Student: The target is a bacterial DinB family protein, with this sequence: MIRESLKELYTRDLEKVEKEINAFENESELWDLSGNITNTPGNLVMHIAGNLLHFFGAVLGQTGYVREREIEFNGRLRKDELLAEIARTKKDVLDTLDRLSDEDLQADYPLEVFGKKMKTGFFLINLHGHLNYHLGQINYCRRILSA

The starting minibinder is: SPLDRPLTPEEKAEIFAAAKAVYLEFVEEIGYGDPDYFAMFDLFGDLEYYLSPEGMKQSALSKHDKPMTLEEALETLAKMEELLARKKAEAAQ

Structure prediction before any mutation:
Amino acid sequence: MIRESLKELYTRDLEKVEKEINAFENESELWDLSGNITNTPGNLVMHIAGNLLHFFGAVLGQTGYVREREIEFNGRLRKDELLAEIARTKKDVLDTLDRLSDEDLQADYPLEVFGKKMKTGFFLINLHGHLNYHLGQINYCRRILSA
Amino acid sequence: SPLDRPLTPEEKAEIFAAAKAVYLEFVEEIGYGDPDYFAMFDLFGDLEYYLSPEGMKQSALSKHDKPMTLEEALETLAKMEELLARKKAEAAQ
Repeated sequence: MIRESLKELYTRDLEKVEKEINAFENESELWDLSGNITNTPGNLVMHIAGNLLHFFGAVLGQTGYVREREIEFNGRLRKDELLAEIARTKKDVLDTLDRLSDEDLQADYPLEVFGKKMKTGFFLINLHGHLNYHLGQINYCRRILSA
Repeated sequence: SPLDRPLTPEEKAEIFAAAKAVYLEFVEEIGYGDPDYFAMFDLFGDLEYYLSPEGMKQSALSKHDKPMTLEEALETLAKMEELLARKKAEAAQ
């Protein structure tokens, strides 16, 4: 069943984000820019959270979350606050998935995003790809900074 | 800079339409399987948030967002255009 797979994979990979946050030896490295990168690891974590809290929580889960994209890319949080944001994100993703039927996943996503209609199940799978894209960026940035 | 100002409604509509065209061309010509797809996804997502009718409803509710300037919008669109052009050149080789 696609919904149970999404629950497992989102849980696994949001827990990987938590592990990455905790693996930064120096908390200040979460906010360092190196080379030609334009986003710090900490801001990528905030972006992951904002993206999922919006598209899962606000849109599908009706949580009332108001996305603040400026804060995602220019704000700063302490390590414990980043971990709290990821915990909130895991809860909202899982709660949202528990509310969706197989029929809901086959329906069009409620908003027209990226210029066209998409099936909800497809869009949520695509967002898992987005999560892992940024998780990879966070991991490699951390490994470079620790070298 | 004369571009460090808010966009007019007409500029928002025009730039968003151009960005949408670039994004859809990337998906059609390059594909969402390309390693740089999510870079394009996030660039377009930025313009969608600030400039599209639906995105503007969300951003208007924000207490901390500041308006995107014309300069910022044009820079983001240019990054999308450059990424598409680079991927098309690579595909032609």

All structures and binding effects here are computed predictions, not experimental measurements.

Were the binder to carry Q58L/S62A, how would it fare against the starting design, our first baseline?

Tutor: It is predicted to bind worse. In helix 3, Q58 lies against the target's H54, V66 and R67, whereas leucine meets V59. Loop residue 62 trades target E68 for V66, and binder H64 loses its hydrogen bond to E68. This patch may prefer polar partners, but neither mutation can be blamed alone.

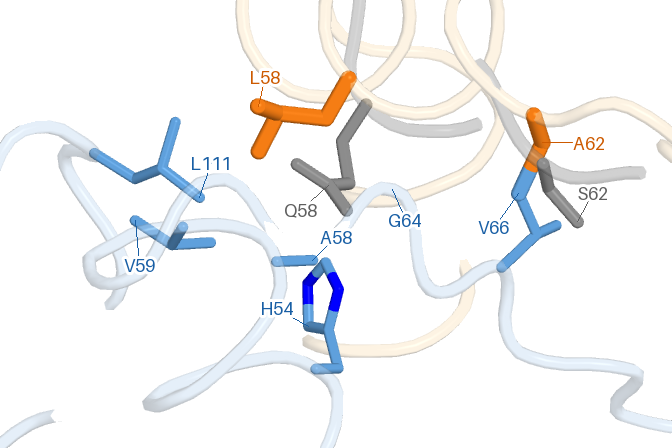
Q58L/S62A near target H54, V59 and V66, with the old binder overlaid on the new pose, old side chains gray, new ones orange and target residues blue. Throughout, dashed lines are the polar contacts of just the one model drawn; a bond that most other predictions lack is treated as absent in the text.

Student: Does D46G give better affinity than the baseline?

Tutor: No, predicted affinity is about equal, so the baseline stays. D46, in helix 2, forms a salt bridge with target R69, which glycine hardly reaches. The bridge may be dispensable, or offset by new hydrogen bonds to target E68 and E70.

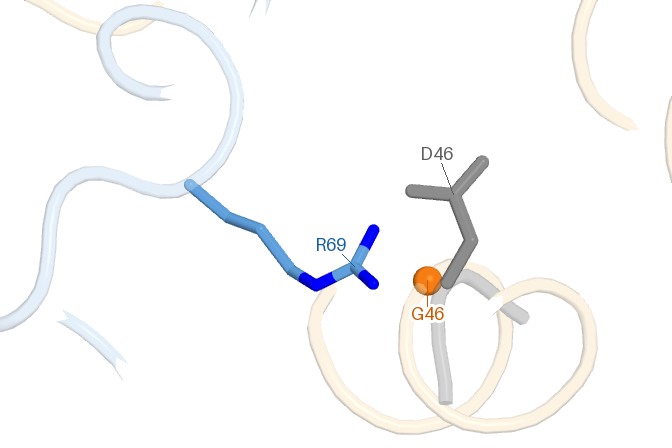
D46G beside target R69.

Student: Is K20D/F41V worse at binding than the baseline?

Tutor: Yes, it is predicted to be worse. In helix 1, K20 rests against target G115, while aspartate finds no lasting partner. In helix 2, F41 spans target F114 and H130, but the smaller valine reaches only F114. Either loss could matter.

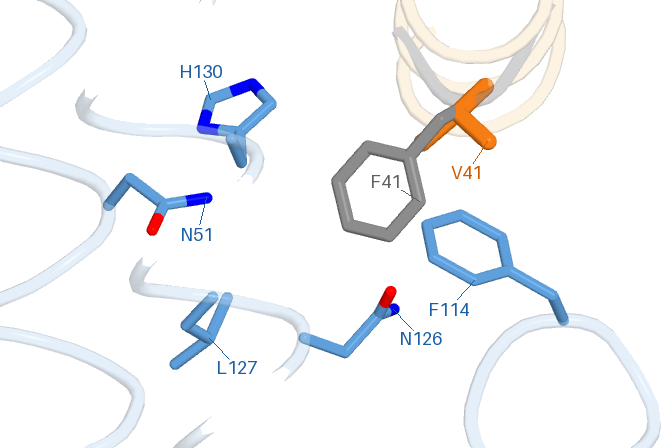
F41V among target F114, N126 and H130.

Student: Is K63A worth pursuing?

Tutor: Not for binding, which is predicted to be unchanged. This loop residue hydrogen-bonds to target E68 through its backbone, and alanine does the same. The lysine side chain appears to add little.

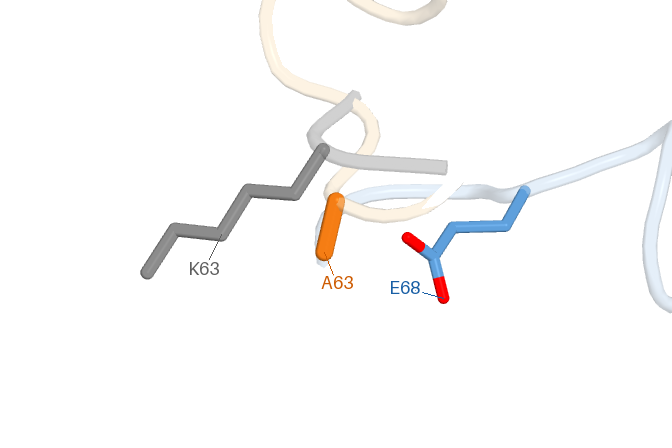
K63A beside target E68.

Student: How would the binder fare with D46E/D65S?

Tutor: Likely better, so this becomes the baseline. E46 gives up the salt bridge to target R69. In the loop, D65 touches target E68 and hydrogen-bonds to the backbone of R69 and E70, while serine only grazes E68 and E70. Removing a negative charge beside those glutamates may outweigh the lost bonds, though neither mutation is tested alone.

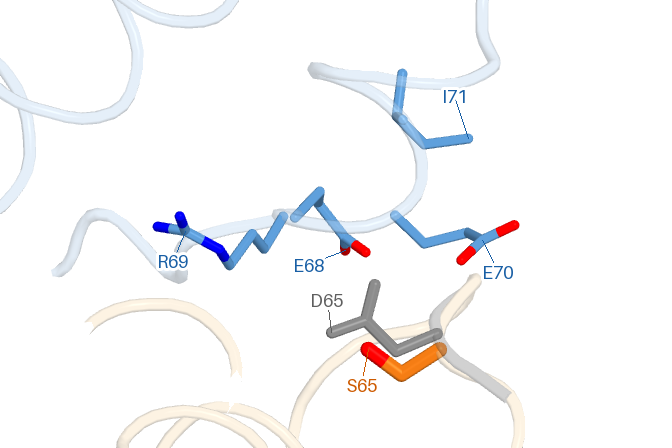
D65S near target E68, R69 and E70.

Student: Does F41W/Y49F improve affinity over this baseline?

Tutor: No, predicted affinity is poorer. Tryptophan keeps target F114 and H130 and adds F123, N126 and L127. In helix 2, F49 still lies along target R67 and R69, but without the hydroxyl it cannot hydrogen-bond to the R67 backbone. Binder Q58 loses its bond there too. The cost could come from those losses or from crowding by tryptophan.

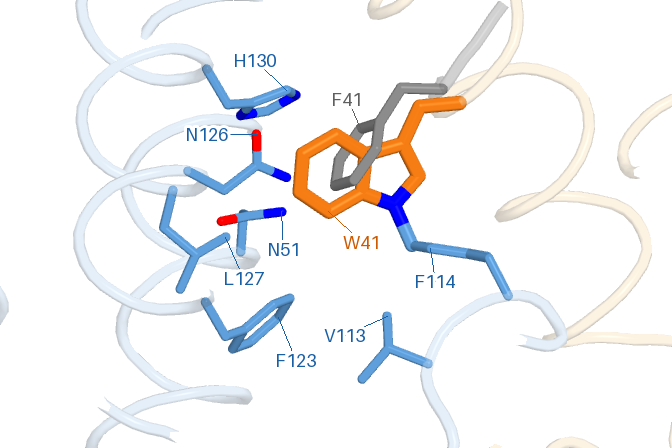
F41W among target F114, F123, N126, L127 and H130.

Student: Is E29T a worse binder than the baseline?

Tutor: No, it is predicted to be equivalent. Neither side chain at this helix 1 position has a steady contact with the target, which probably explains the tolerance.

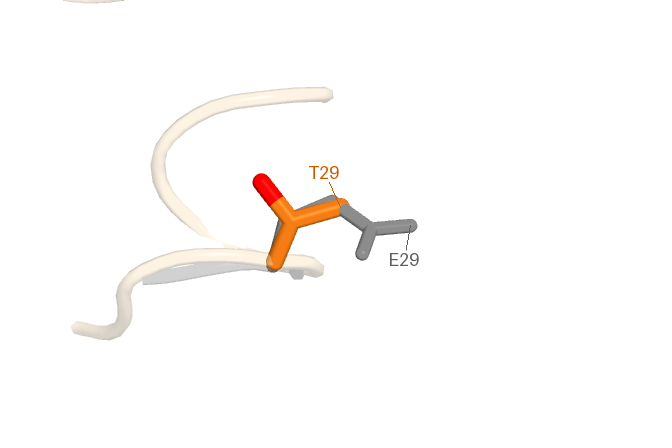
E29T, with no target residue close enough to draw.

Student: Is F41K worth pursuing?

Tutor: No, it is predicted to bind far worse. Lysine keeps target F114 and hydrogen-bonds to N126, but loses H130. Nearby, binder F38 slips off N126 and D42 stops packing against target H47. A charged, flexible chain is probably a poor substitute for a ring in this largely aromatic site.

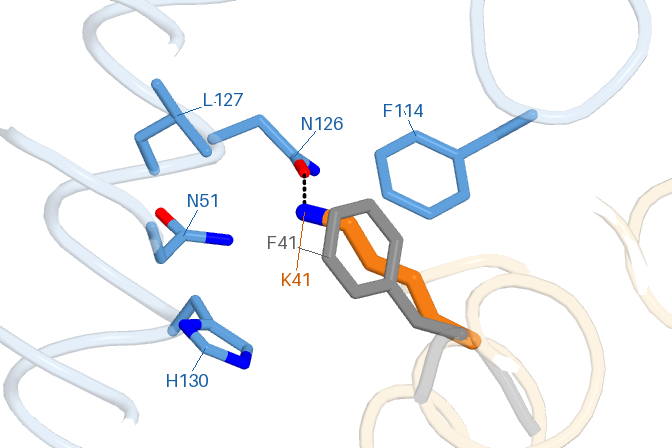
F41K among target F114, N126 and H130.

Student: Were the binder to carry E48N, how would it compare?

Tutor: Likely on par with the baseline. E48, in helix 2, leans on target F114, while the shorter asparagine merely brushes V113. That contact and the charge both seem to count for little.

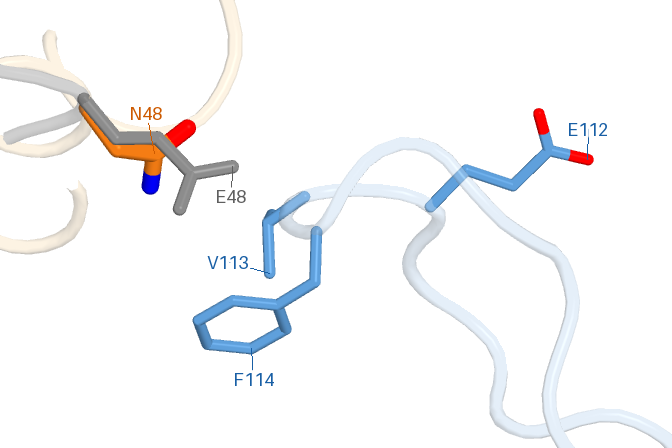
E48N near target V113 and F114.

Student: Does F44I give better affinity?

Tutor: Yes, predicted affinity is better, and it joins the baseline. Both side chains at this helix 2 position press against target F114. With isoleucine, binder K20 also reaches F114, F41 reaches target F123, and Y37 hydrogen-bonds to target N126, although Y49 stops packing on target R67. The smaller hydrophobic group may let its neighbours settle closer.

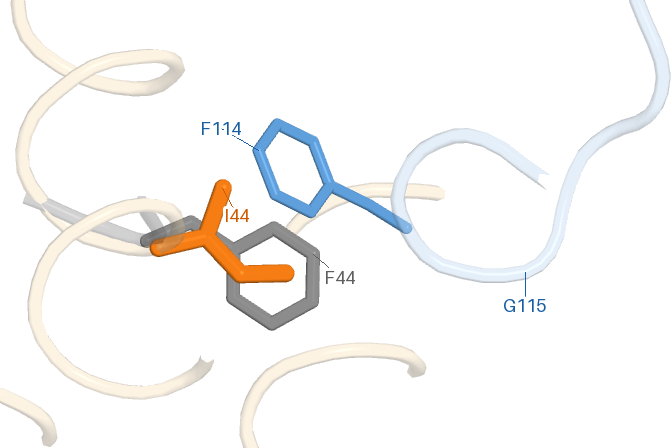
F44I beside target F114 and G115.

Student: Is I30F worse at binding than that baseline?

Tutor: No, it is predicted to be better and is carried forward. Neither residue at this helix 1 position steadily touches the target. Elsewhere, binder Y49 shifts from target E70 back to R67, the K66 backbone bonds to E70, and S62 loses its bond to target E68. These changes don't clearly explain the gain, which may arise from packing within the binder.

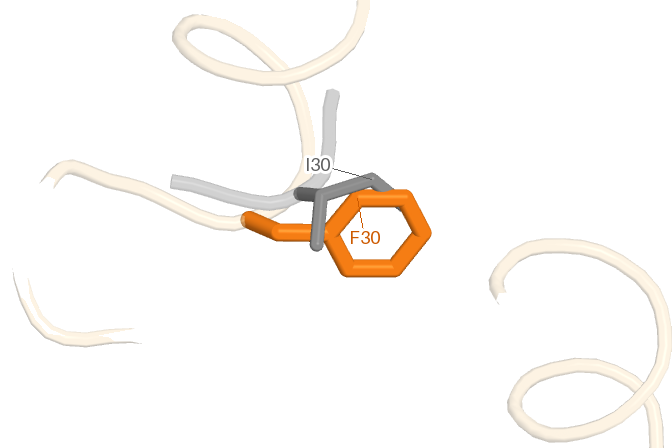
I30F, with no target residue near enough to show.

Student: Is Y32E worth pursuing?

Tutor: No, it is expected to bind worse. From its loop, Y32 covers target M118 and F122. Glutamate exchanges these for a salt bridge with target K116, and binder L24 loses touch with that lysine. An exposed charge pair apparently does not repay the lost hydrophobic contact.

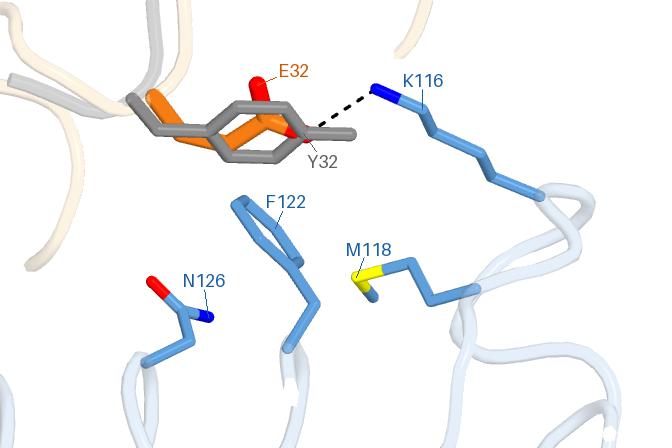
Y32E near target K116, M118 and F122.

Student: How would the binder fare with K63E?

Tutor: Likely on par with the baseline. The backbone hydrogen bond to target E68 disappears, leaving only a glancing contact. Together with K63A, this suggests that neither the positive charge nor that bond is essential.

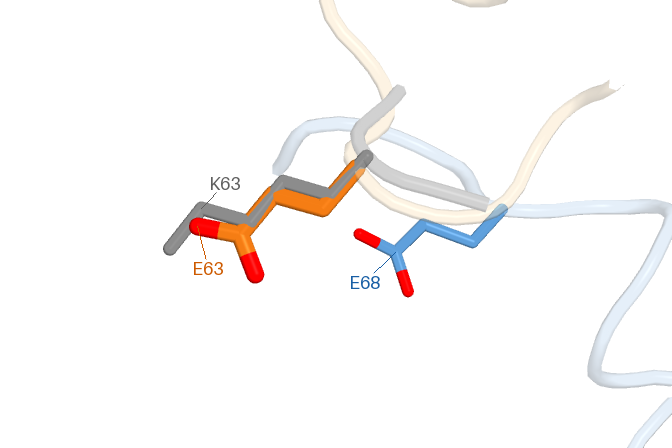
K63E beside target E68.

Student: Does Y49E give better affinity?

Tutor: No, predicted affinity is far poorer. Y49 lies along target R67, E68 and R69 and hydrogen-bonds to the backbone of both arginines. Glutamate keeps only R69, now with a salt bridge. Binder D42 and Q58 also lose their bonds to this stretch. Tyrosine seems to hold it in place by combining a broad ring with a hydroxyl.

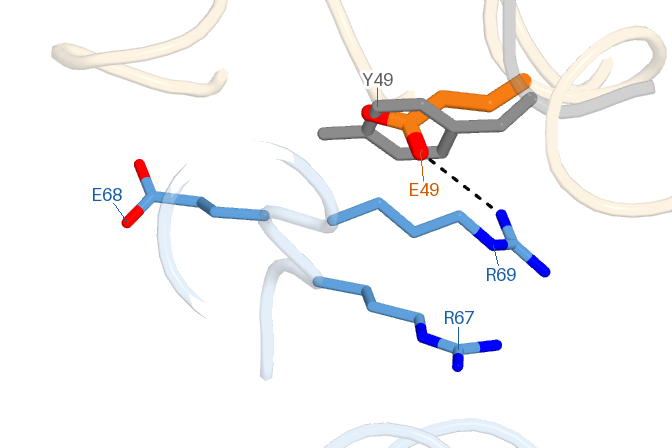
Y49E beside target R67, E68 and R69.

Student: Is G45Q/Y50N worse at binding than the baseline?

Tutor: Yes, it is predicted to be worse. In helix 2, G45 sits just within reach of target R69 and F114. Glutamine hydrogen-bonds to target N51 and R67 and meets F55 and F114, while N50 loses tyrosine's faint contact with target E70. The added contacts don't explain the decline. Glutamine may be cramped, or Y50 may support the binder's fold.

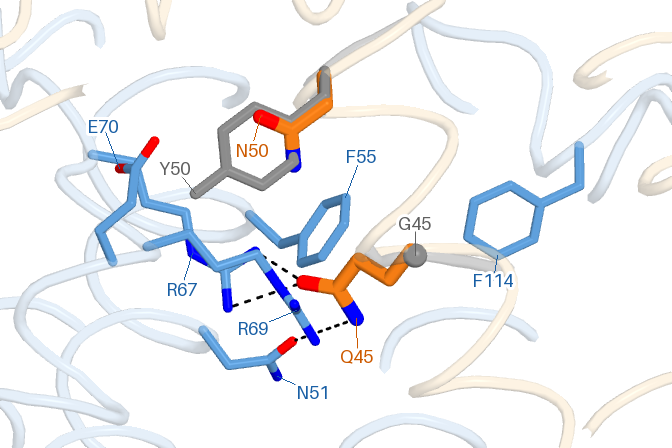
G45Q/Y50N near target N51, F55, R67, E70 and F114.

Student: Is Y23F worth pursuing?

Tutor: Not for binding, which is computed to be about the same, so the baseline stays. Either ring at this helix 1 position rests on target F114, and the hydroxyl appears unnecessary.

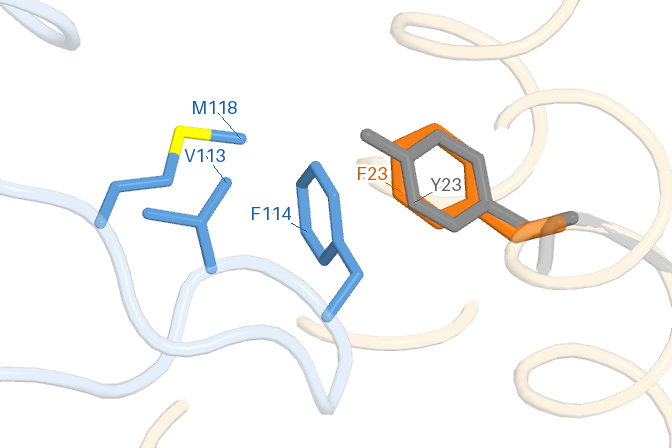
Y23F near target V113, F114 and M118.

Student: Which design is best overall?

Tutor: The one carrying I30F/F44I/D46E/D65S. It is predicted to bind far better than the start, with a confidently modelled interface.

Its sequence is: SPLDRPLTPEEKAEIFAAAKAVYLEFVEEFGYGDPDYFAMFDLIGELEYYLSPEGMKQSALSKHSKPMTLEEALETLAKMEELLARKKAEAAQ

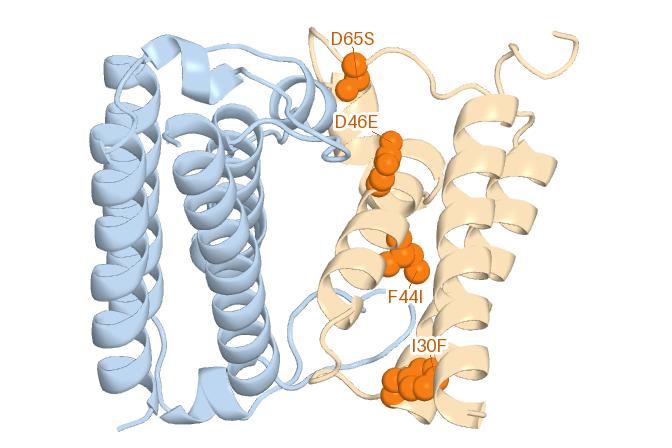
The final complex, with the target pale blue, the binder pale orange and side chains that differ from the start as orange spheres.

Student: What does this target want from a binder?

Tutor: The predictions favor hydrophobic cover for its aromatic surface. Binder F41 meets target F114, F123 and H130, and every variant replacing it fares worse, though only lysine is tested alone. Against F114, isoleucine is preferred to phenylalanine at binder position 44, and either tyrosine or phenylalanine serves at 23. Binder Y32 covers target M118 and F122.

Along the target's R67 to R69, the predictions favor tyrosine at binder position 49, offering both packing and hydrogen bonds. They also favor F30, away from the interface, and E46 with S65 as a pair.

Binder D42 hydrogen-bonds to target H47, H130 and H134, and F38 lies across N126, G129, H130 and Y133. Both look central, but no step mutates them. Binder positions 29, 48 and 63 tolerate the changes tried.

The clearest thing to avoid is a charged side chain in place of the ring at 32, 41 or 49. Each such swap gains a salt bridge or hydrogen bond and still weakens predicted binding.